# Shaping a nanobody against a ribonuclease P protein

The target is the protein component of ribonuclease P, a tRNA-processing enzyme, from Candidatus Absconditabacteria. Its site spans strands bearing nonpolar side chains, together with helices and loops that carry several positive charges.

Target sequence: MLKKRYKLTGKDINFLFKKQNIVHGKYFSFFWFYQYPNRKYNQFAFQVPLKLSKKATTRNFIKRQLFEYIKKKQYEKKTFNGGYYKVFIVFNKKTIAFLKENVESEQKKLIKEQILDFFAFSFNNLNKFLGKR

Starting nanobody: QVQLVESGGGLVQAGGSLRLSCAASGFPVSRRSMYWYRQAPGKEREWVAAINGDPSYIRYADSVKGRFTISRDNAKNTVYLQMNSLKPEDTAVYYCNVFIMNKNFELDDYWGQGTQVTVSA

Here is the predicted structure of the unmutated complex.
Amino acid sequence: MLKKRYKLTGKDINFLFKKQNIVHGKYFSFFWFYQYPNRKYNQFAFQVPLKLSKKATTRNFIKRQLFEYIKKKQYEKKTFNGGYYKVFIVFNKKTIAFLKENVESEQKKLIKEQILDFFAFSFNNLNKFLGKR
Amino acid sequence: QVQLVESGGGLVQAGGSLRLSCAASGFPVSRRSMYWYRQAPGKEREWVAAINGDPSYIRYADSVKGRFTISRDNAKNTVYLQMNSLKPEDTAVYYCNVFIMNKNFELDDYWGQGTQVTVSA
Repeated sequence: MLKKRYKLTGKDINFLFKKQNIVHGKYFSFFWFYQYPNRKYNQFAFQVPLKLSKKATTRNFIKRQLFEYIKKKQYEKKTFNGGYYKVFIVFNKKTIAFLKENVESEQKKLIKEQILDFFAFSFNNLNKFLGKR
Repeated sequence: QVQLVESGGGLVQAGGSLRLSCAASGFPVSRRSMYWYRQAPGKEREWVAAINGDPSYIRYADSVKGRFTISRDNAKNTVYLQMNSLKPEDTAVYYCNVFIMNKNFELDDYWGQGTQVTVSA
């Protein structure tokens, strides 16, 4: 599990929302800002909407898969264009629609496969945006 | 309530220039990330340019860098796309876009109806 220090706080999320620096990936959108100069790590948070599932256990399962992917790729420790960032990740509306049938039928293996594929593709969009001026 | 209206499209020869406008109503452009996308026939809609709420951060797709410039006029509540050195592959319907986050952290996306840009050889 990704350590708490690599996760954003509510105060961080409110700050990112106010700055409105957004990258739109195909399946996820990313609110972002520069990390403090003295922190040599990235921080992440995910919002899994109630519209996708009203079951907290299902939303927590989805969030856990996404954080485990970040940890597996060591994205909390990697630089992007020589820098570190705060990144808050939200689901695009079409992503909710694509996932909804598998979520409602509780197809956990399919949910995991779909969400990680969608995130990997969309995170590549973010990486390109941040990595090159 | 939220509305985006694109204008400025047309037919232009390769190497020419066009300036697209996106007039916004229902929200201030000065505090929103604003985007241009385009869609060529038979292709998926693709991102072209972004101007964030912090004006010091502007980004372009690789295919348009150095040729296109995004800007905004807060007094007119309008976003622009200056397109120079146009190529036939720039032929598409161009869309202005904004995403507005609600209190439930759901993104609502708003699109204009688009403006056709046609670049002849």

All structures and binding outcomes here are computed, and none is measured at the bench. Residues are numbered sequentially along each chain, without an antibody scheme. Each mutant is made from the best design so far, called the template.

## Mutant 1

True or false: changing Arg32 to Tyr, Phe99 to Tyr and Leu107 to Met in the nanobody strengthens binding?

True, predicted binding improves, and this becomes the template. The starting design has no reliable placement to compare against. Now, in CDR3, Met107 lies against the target's Ser29, Phe31 and Val90 and forms backbone hydrogen bonds with its Phe91 and Lys93, while Tyr99 rests on target His24. Tyr32, in CDR1, grazes target Gln20. Flexible methionine may suit this largely nonpolar surface, but no single change can take the credit.

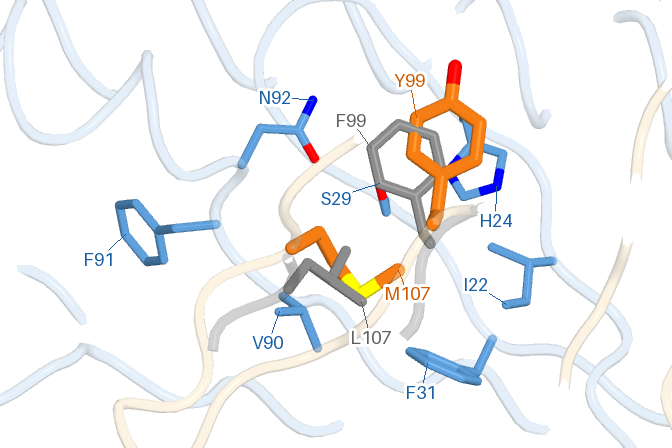
Leu107 to Met and Phe99 to Tyr, with old side chains gray, new ones orange, and target residues, including His24, Phe31 and Val90, blue. Only one of the repeated predictions is pictured each time, with dashes for its possible hydrogen bonds; the description keeps to bonds found in a majority of the models.

## Mutant 2

Suppose Gly53 to Pro is introduced in CDR2. What happens to binding?

It is predicted to improve greatly, and the change is kept. Glycine only brushes the target's Lys19 and Gln20, whereas proline sits against Gln20. Its ring probably adds contact surface and stiffens the loop.

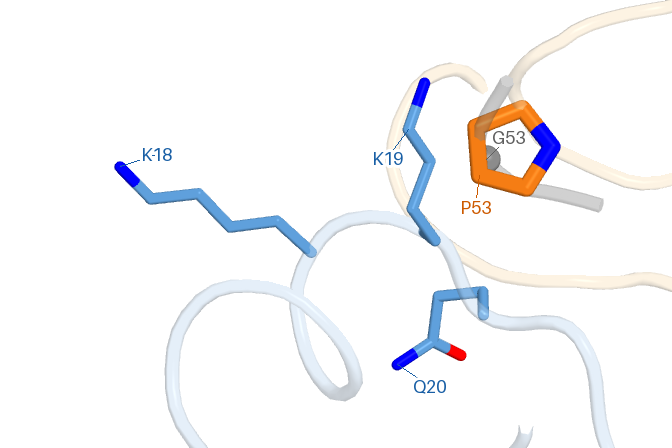
Gly53 to Pro, beside target Lys18, Lys19 and Gln20.

## Mutant 3

In which direction does Glu106 to Ile, in CDR3, push binding?

Upward, by prediction, giving a new template. Isoleucine keeps glutamate's contacts with target Pro49, Lys93 and Ile96 and adds Lys51. Despite the lysines' charge, this patch seems to suit a nonpolar group, perhaps through their hydrocarbon stems. Elsewhere, binder Asn52 gains a hydrogen bond to the backbone of target Lys19, and binder Met101 meets target Phe31.

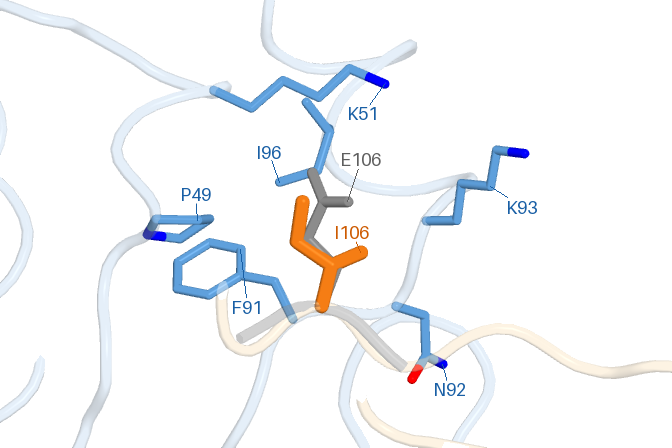
Glu106 to Ile, among target Pro49, Lys51, Lys93 and Ile96.

## Mutant 4

Is the Arg31 to Ile mutant a weaker or stronger partner?

Apparently neither, as modelled, so the template stands. Either CDR1 residue merely skims target Gln20. Binder Phe105 gains contact with target Phe88, while binder Asn52 loses its hydrogen bonds to the target backbone at Lys19 and Gln20, suggesting that these bonds are dispensable.

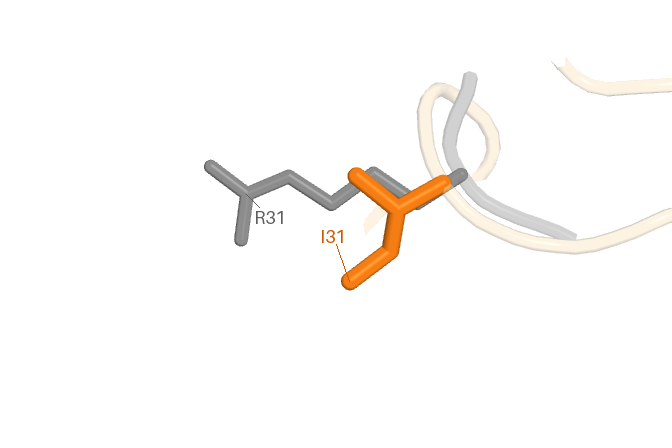
Arg31 to Ile, with no target residue near enough to draw.

## Mutant 5

True or false: Ser33 to Tyr, Arg59 to Asp and Met101 to Leu together tighten binding?

False; predicted binding is far weaker, and the changes are dropped. In CDR2, Arg59 lies against target Arg133 and hydrogen-bonds to its backbone, whereas the shorter aspartate makes no lasting contact. In CDR3, Leu101 retains target Phe17, Phe31 and Val90 but loses Phe88. Tyr33, in CDR1, adds a bond to the backbone of target Ile22, yet binder Asn52 loses hydrogen bonds. Any of the changes could be responsible.

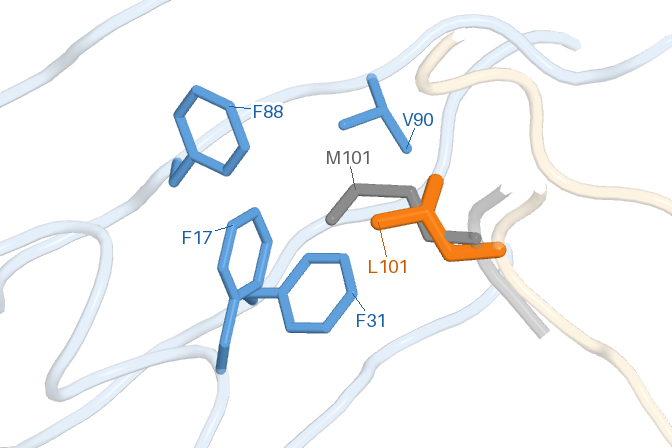
Met101 to Leu, facing target Phe17, Phe31, Phe88 and Val90.

## Mutant 6

Suppose the binder takes Tyr57 to Val and Asn104 to Asp. What follows?

Computed binding improves, and both changes join the template. In CDR3, Asn104 hardly reaches target Pro49, but Asp104 settles against Pro49 and Leu50 and hydrogen-bonds to the backbone of Leu50 and Lys51. A carboxylate accepts bonds from backbone amides well, which may explain the gain. Val57, in CDR2, may also contribute: it stays against target Arg133, though without tyrosine's hydrogen bond. Binder Phe105 also picks up target Phe88.

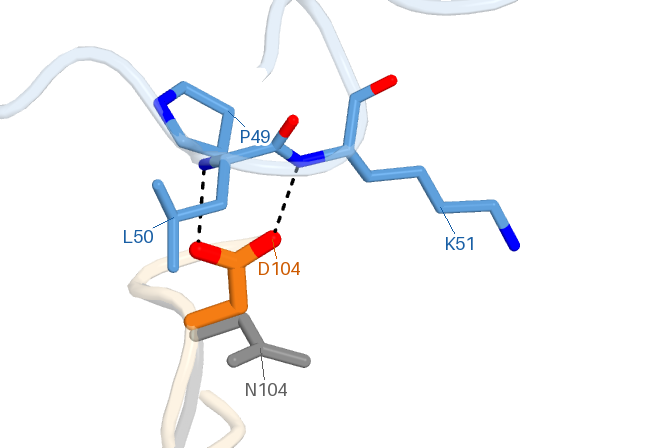
Asn104 to Asp, beside target Pro49, Leu50 and Lys51.

## Mutant 7

Which way does Phe105 to Gly, in CDR3, move binding?

Downward, in the prediction, so phenylalanine stays. Its ring leans on target Gln47 and Phe88, while glycine makes only glancing contacts. Removing the ring probably sacrifices buried surface and loosens the loop. CDR2 also loses contacts with target Gln20 and Arg133.

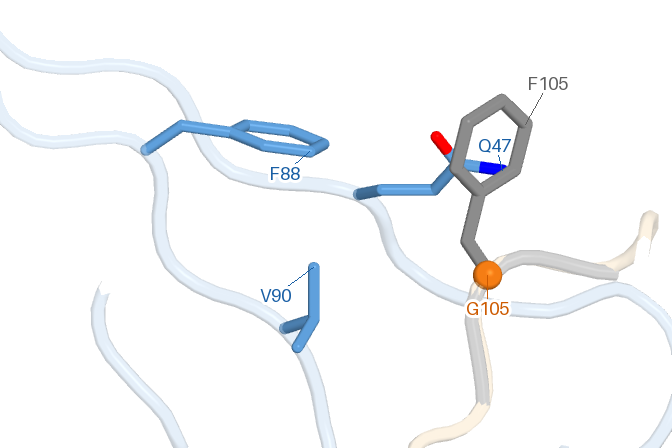
Phe105 to Gly, near target Gln47, Phe88 and Val90.

## Mutant 8

Is a mutant with Tyr32 to Gln, Asp54 to Glu and Ile106 to Leu a weaker or stronger partner?

Much weaker, as modelled, and it is set aside. Positions 32 and 54 have little target contact before or after. Leu106 keeps isoleucine's neighbours and adds target Phe91. Binder Asp104 trades contact with target Pro49 for a salt bridge to Lys51, binder Tyr35 loses its hydrogen bond to target His24, and Val57 leaves target Arg133. Contacts at the changed positions do not explain so large a drop.

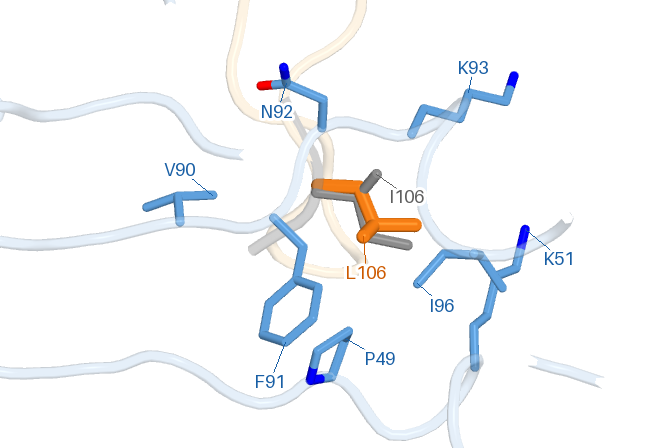
Ile106 to Leu, among target Pro49, Lys51, Phe91, Lys93 and Ile96.

## Mutant 9

True or false: Asp104 to Ser with Asp108 to Gly, both in CDR3, strengthens binding?

False; binding is expected to weaken, and the template holds. Ser104 lacks aspartate's hydrogen bonds to target Leu50 and Lys51, and Gly108 gives up both packing and a salt bridge with target Lys93. Acidic groups plausibly suit this basic region, though the two effects cannot be separated.

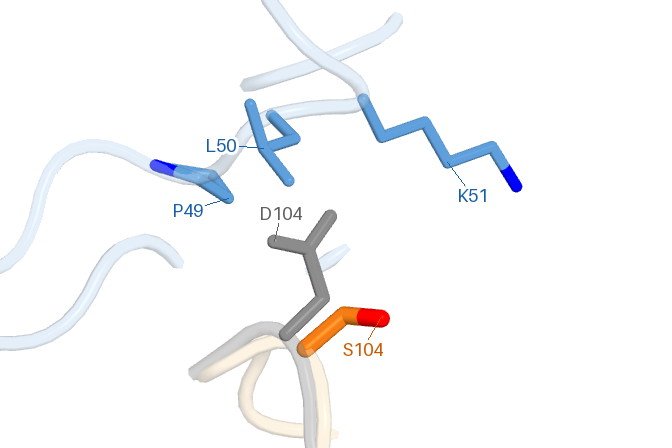
Asp104 to Ser, beside target Pro49, Leu50 and Lys51.

## Mutant 10

Suppose Val57 to Tyr and Asp104 to Phe are introduced. How does binding respond?

It weakens in the model, so neither is kept. Tyr57 still lies against target Arg133, but Phe104 only brushes target Pro49, and its ring cannot replace aspartate's hydrogen bonds. That loss is a plausible cause, although position 57 may share the blame.

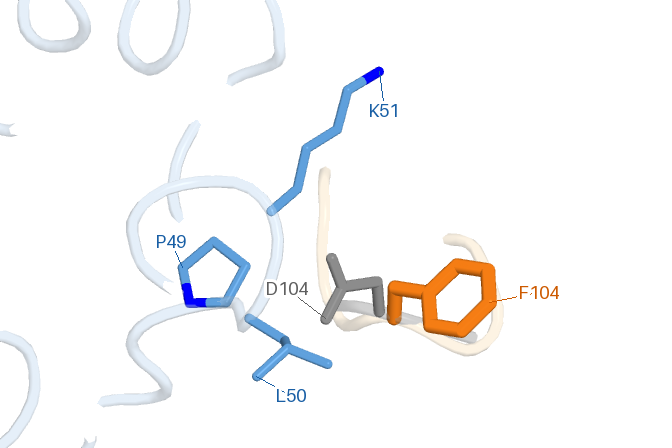
Asp104 to Phe, beside target Pro49, Leu50 and Lys51.

## Mutant 11

In which direction does Val29 to Ile push binding?

Nowhere much; predicted binding stays about level, and the template is unchanged. Neither CDR1 residue makes sustained contact with the target, so the extra carbon probably has little to act on.

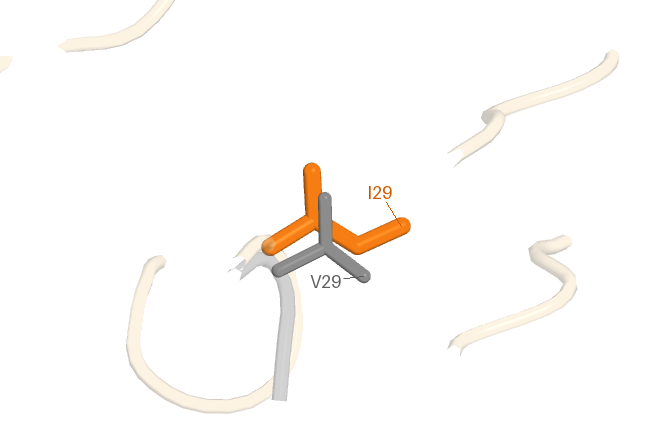
Val29 to Ile, with no target residue close enough to show.

## Mutant 12

Do Pro53 to His, Val57 to Gln and Ile106 to Phe make a weaker or stronger partner?

A far weaker one, by prediction, and the template remains. Each new residue keeps its predecessor's target neighbours, but binder Ser33 and Asn52 lose hydrogen bonds to the target backbone around Gln20. Bulkier side chains or the loss of proline's rigidity may shift the loops, though the contacts leave the cause unclear.

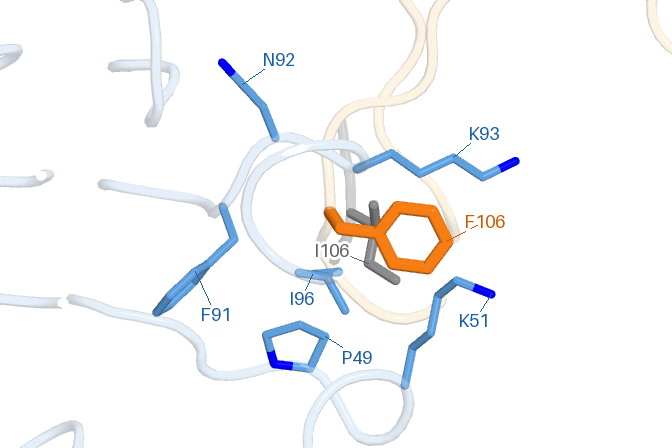
Ile106 to Phe, among target Pro49, Lys51, Lys93 and Ile96.

## Mutant 13

True or false: Asp108 to Glu improves binding?

False; computed binding is essentially unchanged, and aspartate stays. Glutamate still rests against target Lys93 but forms no salt bridge. Packing or a nearby negative charge may be enough here.

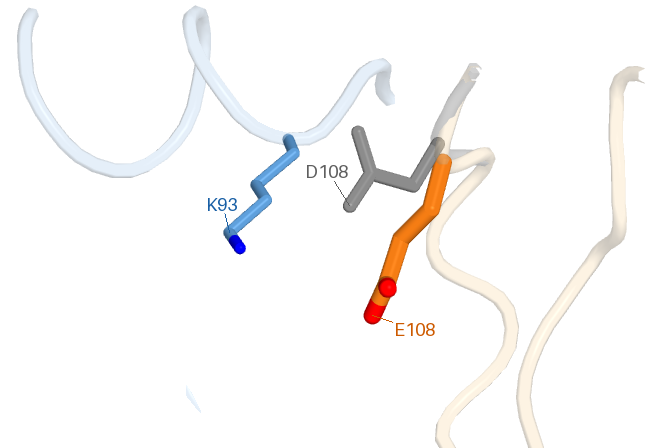
Asp108 to Glu, next to target Lys93.

## Mutant 14

Suppose CDR3 carries Tyr99 to Asp and Phe105 to Tyr. What becomes of binding?

It is predicted to fall sharply, and both changes are discarded. Asp99 only skims target Ile22 and His24, where tyrosine lies against the histidine. Tyr105 keeps target Gln47 but loses Phe88, perhaps because its hydroxyl suits that nonpolar neighbour poorly. CDR2 loses contacts too, and either change could be at fault.

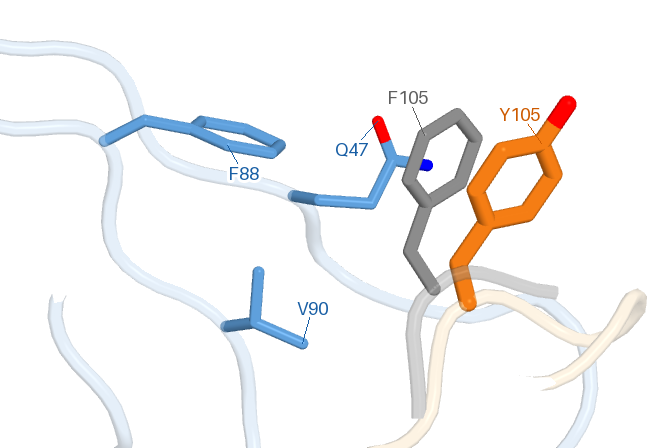
Phe105 to Tyr, near target Gln47, Phe88 and Val90.

## Mutant 15

Where do Tyr35 to Gln and Asp108 to Ser take binding?

Downward, as computed, so neither is carried forward. Gln35, in CDR1, lacks tyrosine's hydrogen bond to target His24, and Ser108 scarcely reaches target Lys93, with no salt bridge. Shorter reach and lost charge may both matter.

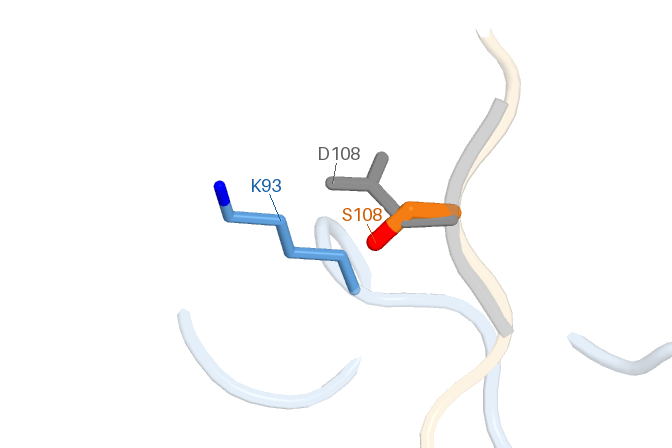
Asp108 to Ser, next to target Lys93.

## What does this target want from a binder?

The best design is mutant 6, with a confidently modelled interface and far better predicted binding than the start. It carries Arg32 to Tyr, Gly53 to Pro, Tyr57 to Val, Phe99 to Tyr, Asn104 to Asp, Glu106 to Ile and Leu107 to Met.

Final sequence: QVQLVESGGGLVQAGGSLRLSCAASGFPVSRYSMYWYRQAPGKEREWVAAINPDPSVIRYADSVKGRFTISRDNAKNTVYLQMNSLKPEDTAVYYCNVYIMNKDFIMDDYWGQGTQVTVSA

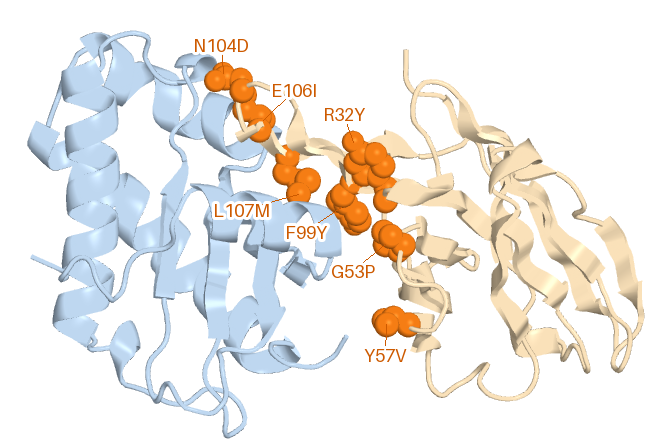
The final complex, with the target pale blue, the binder pale orange and side chains that differ from the start as orange spheres.

The predictions favor a largely nonpolar CDR3, with Met101, Phe105 and Met107 on the target's strands and Ile106 among its Pro49, Lys51, Lys93 and Ile96. Around this core they favor Asp104 bonding to the target backbone and an acidic residue at 108 beside target Lys93. Binder Tyr35 and Tyr99 meet target His24, Ser33, Asn52 and a rigid Pro53 engage the target around Gln20, and Val57 and Arg59 lie against its Arg133.

Single changes support Pro53, Phe105 and Ile106 most directly; the other preferences rest mainly on contacts and combined changes. The predictions argue against glycine at 53 or 105 and glutamate at 106. More tentatively, they discourage removing the acids at 104 and 108, or replacing the tyrosines at 35 and 99 with shorter polar side chains.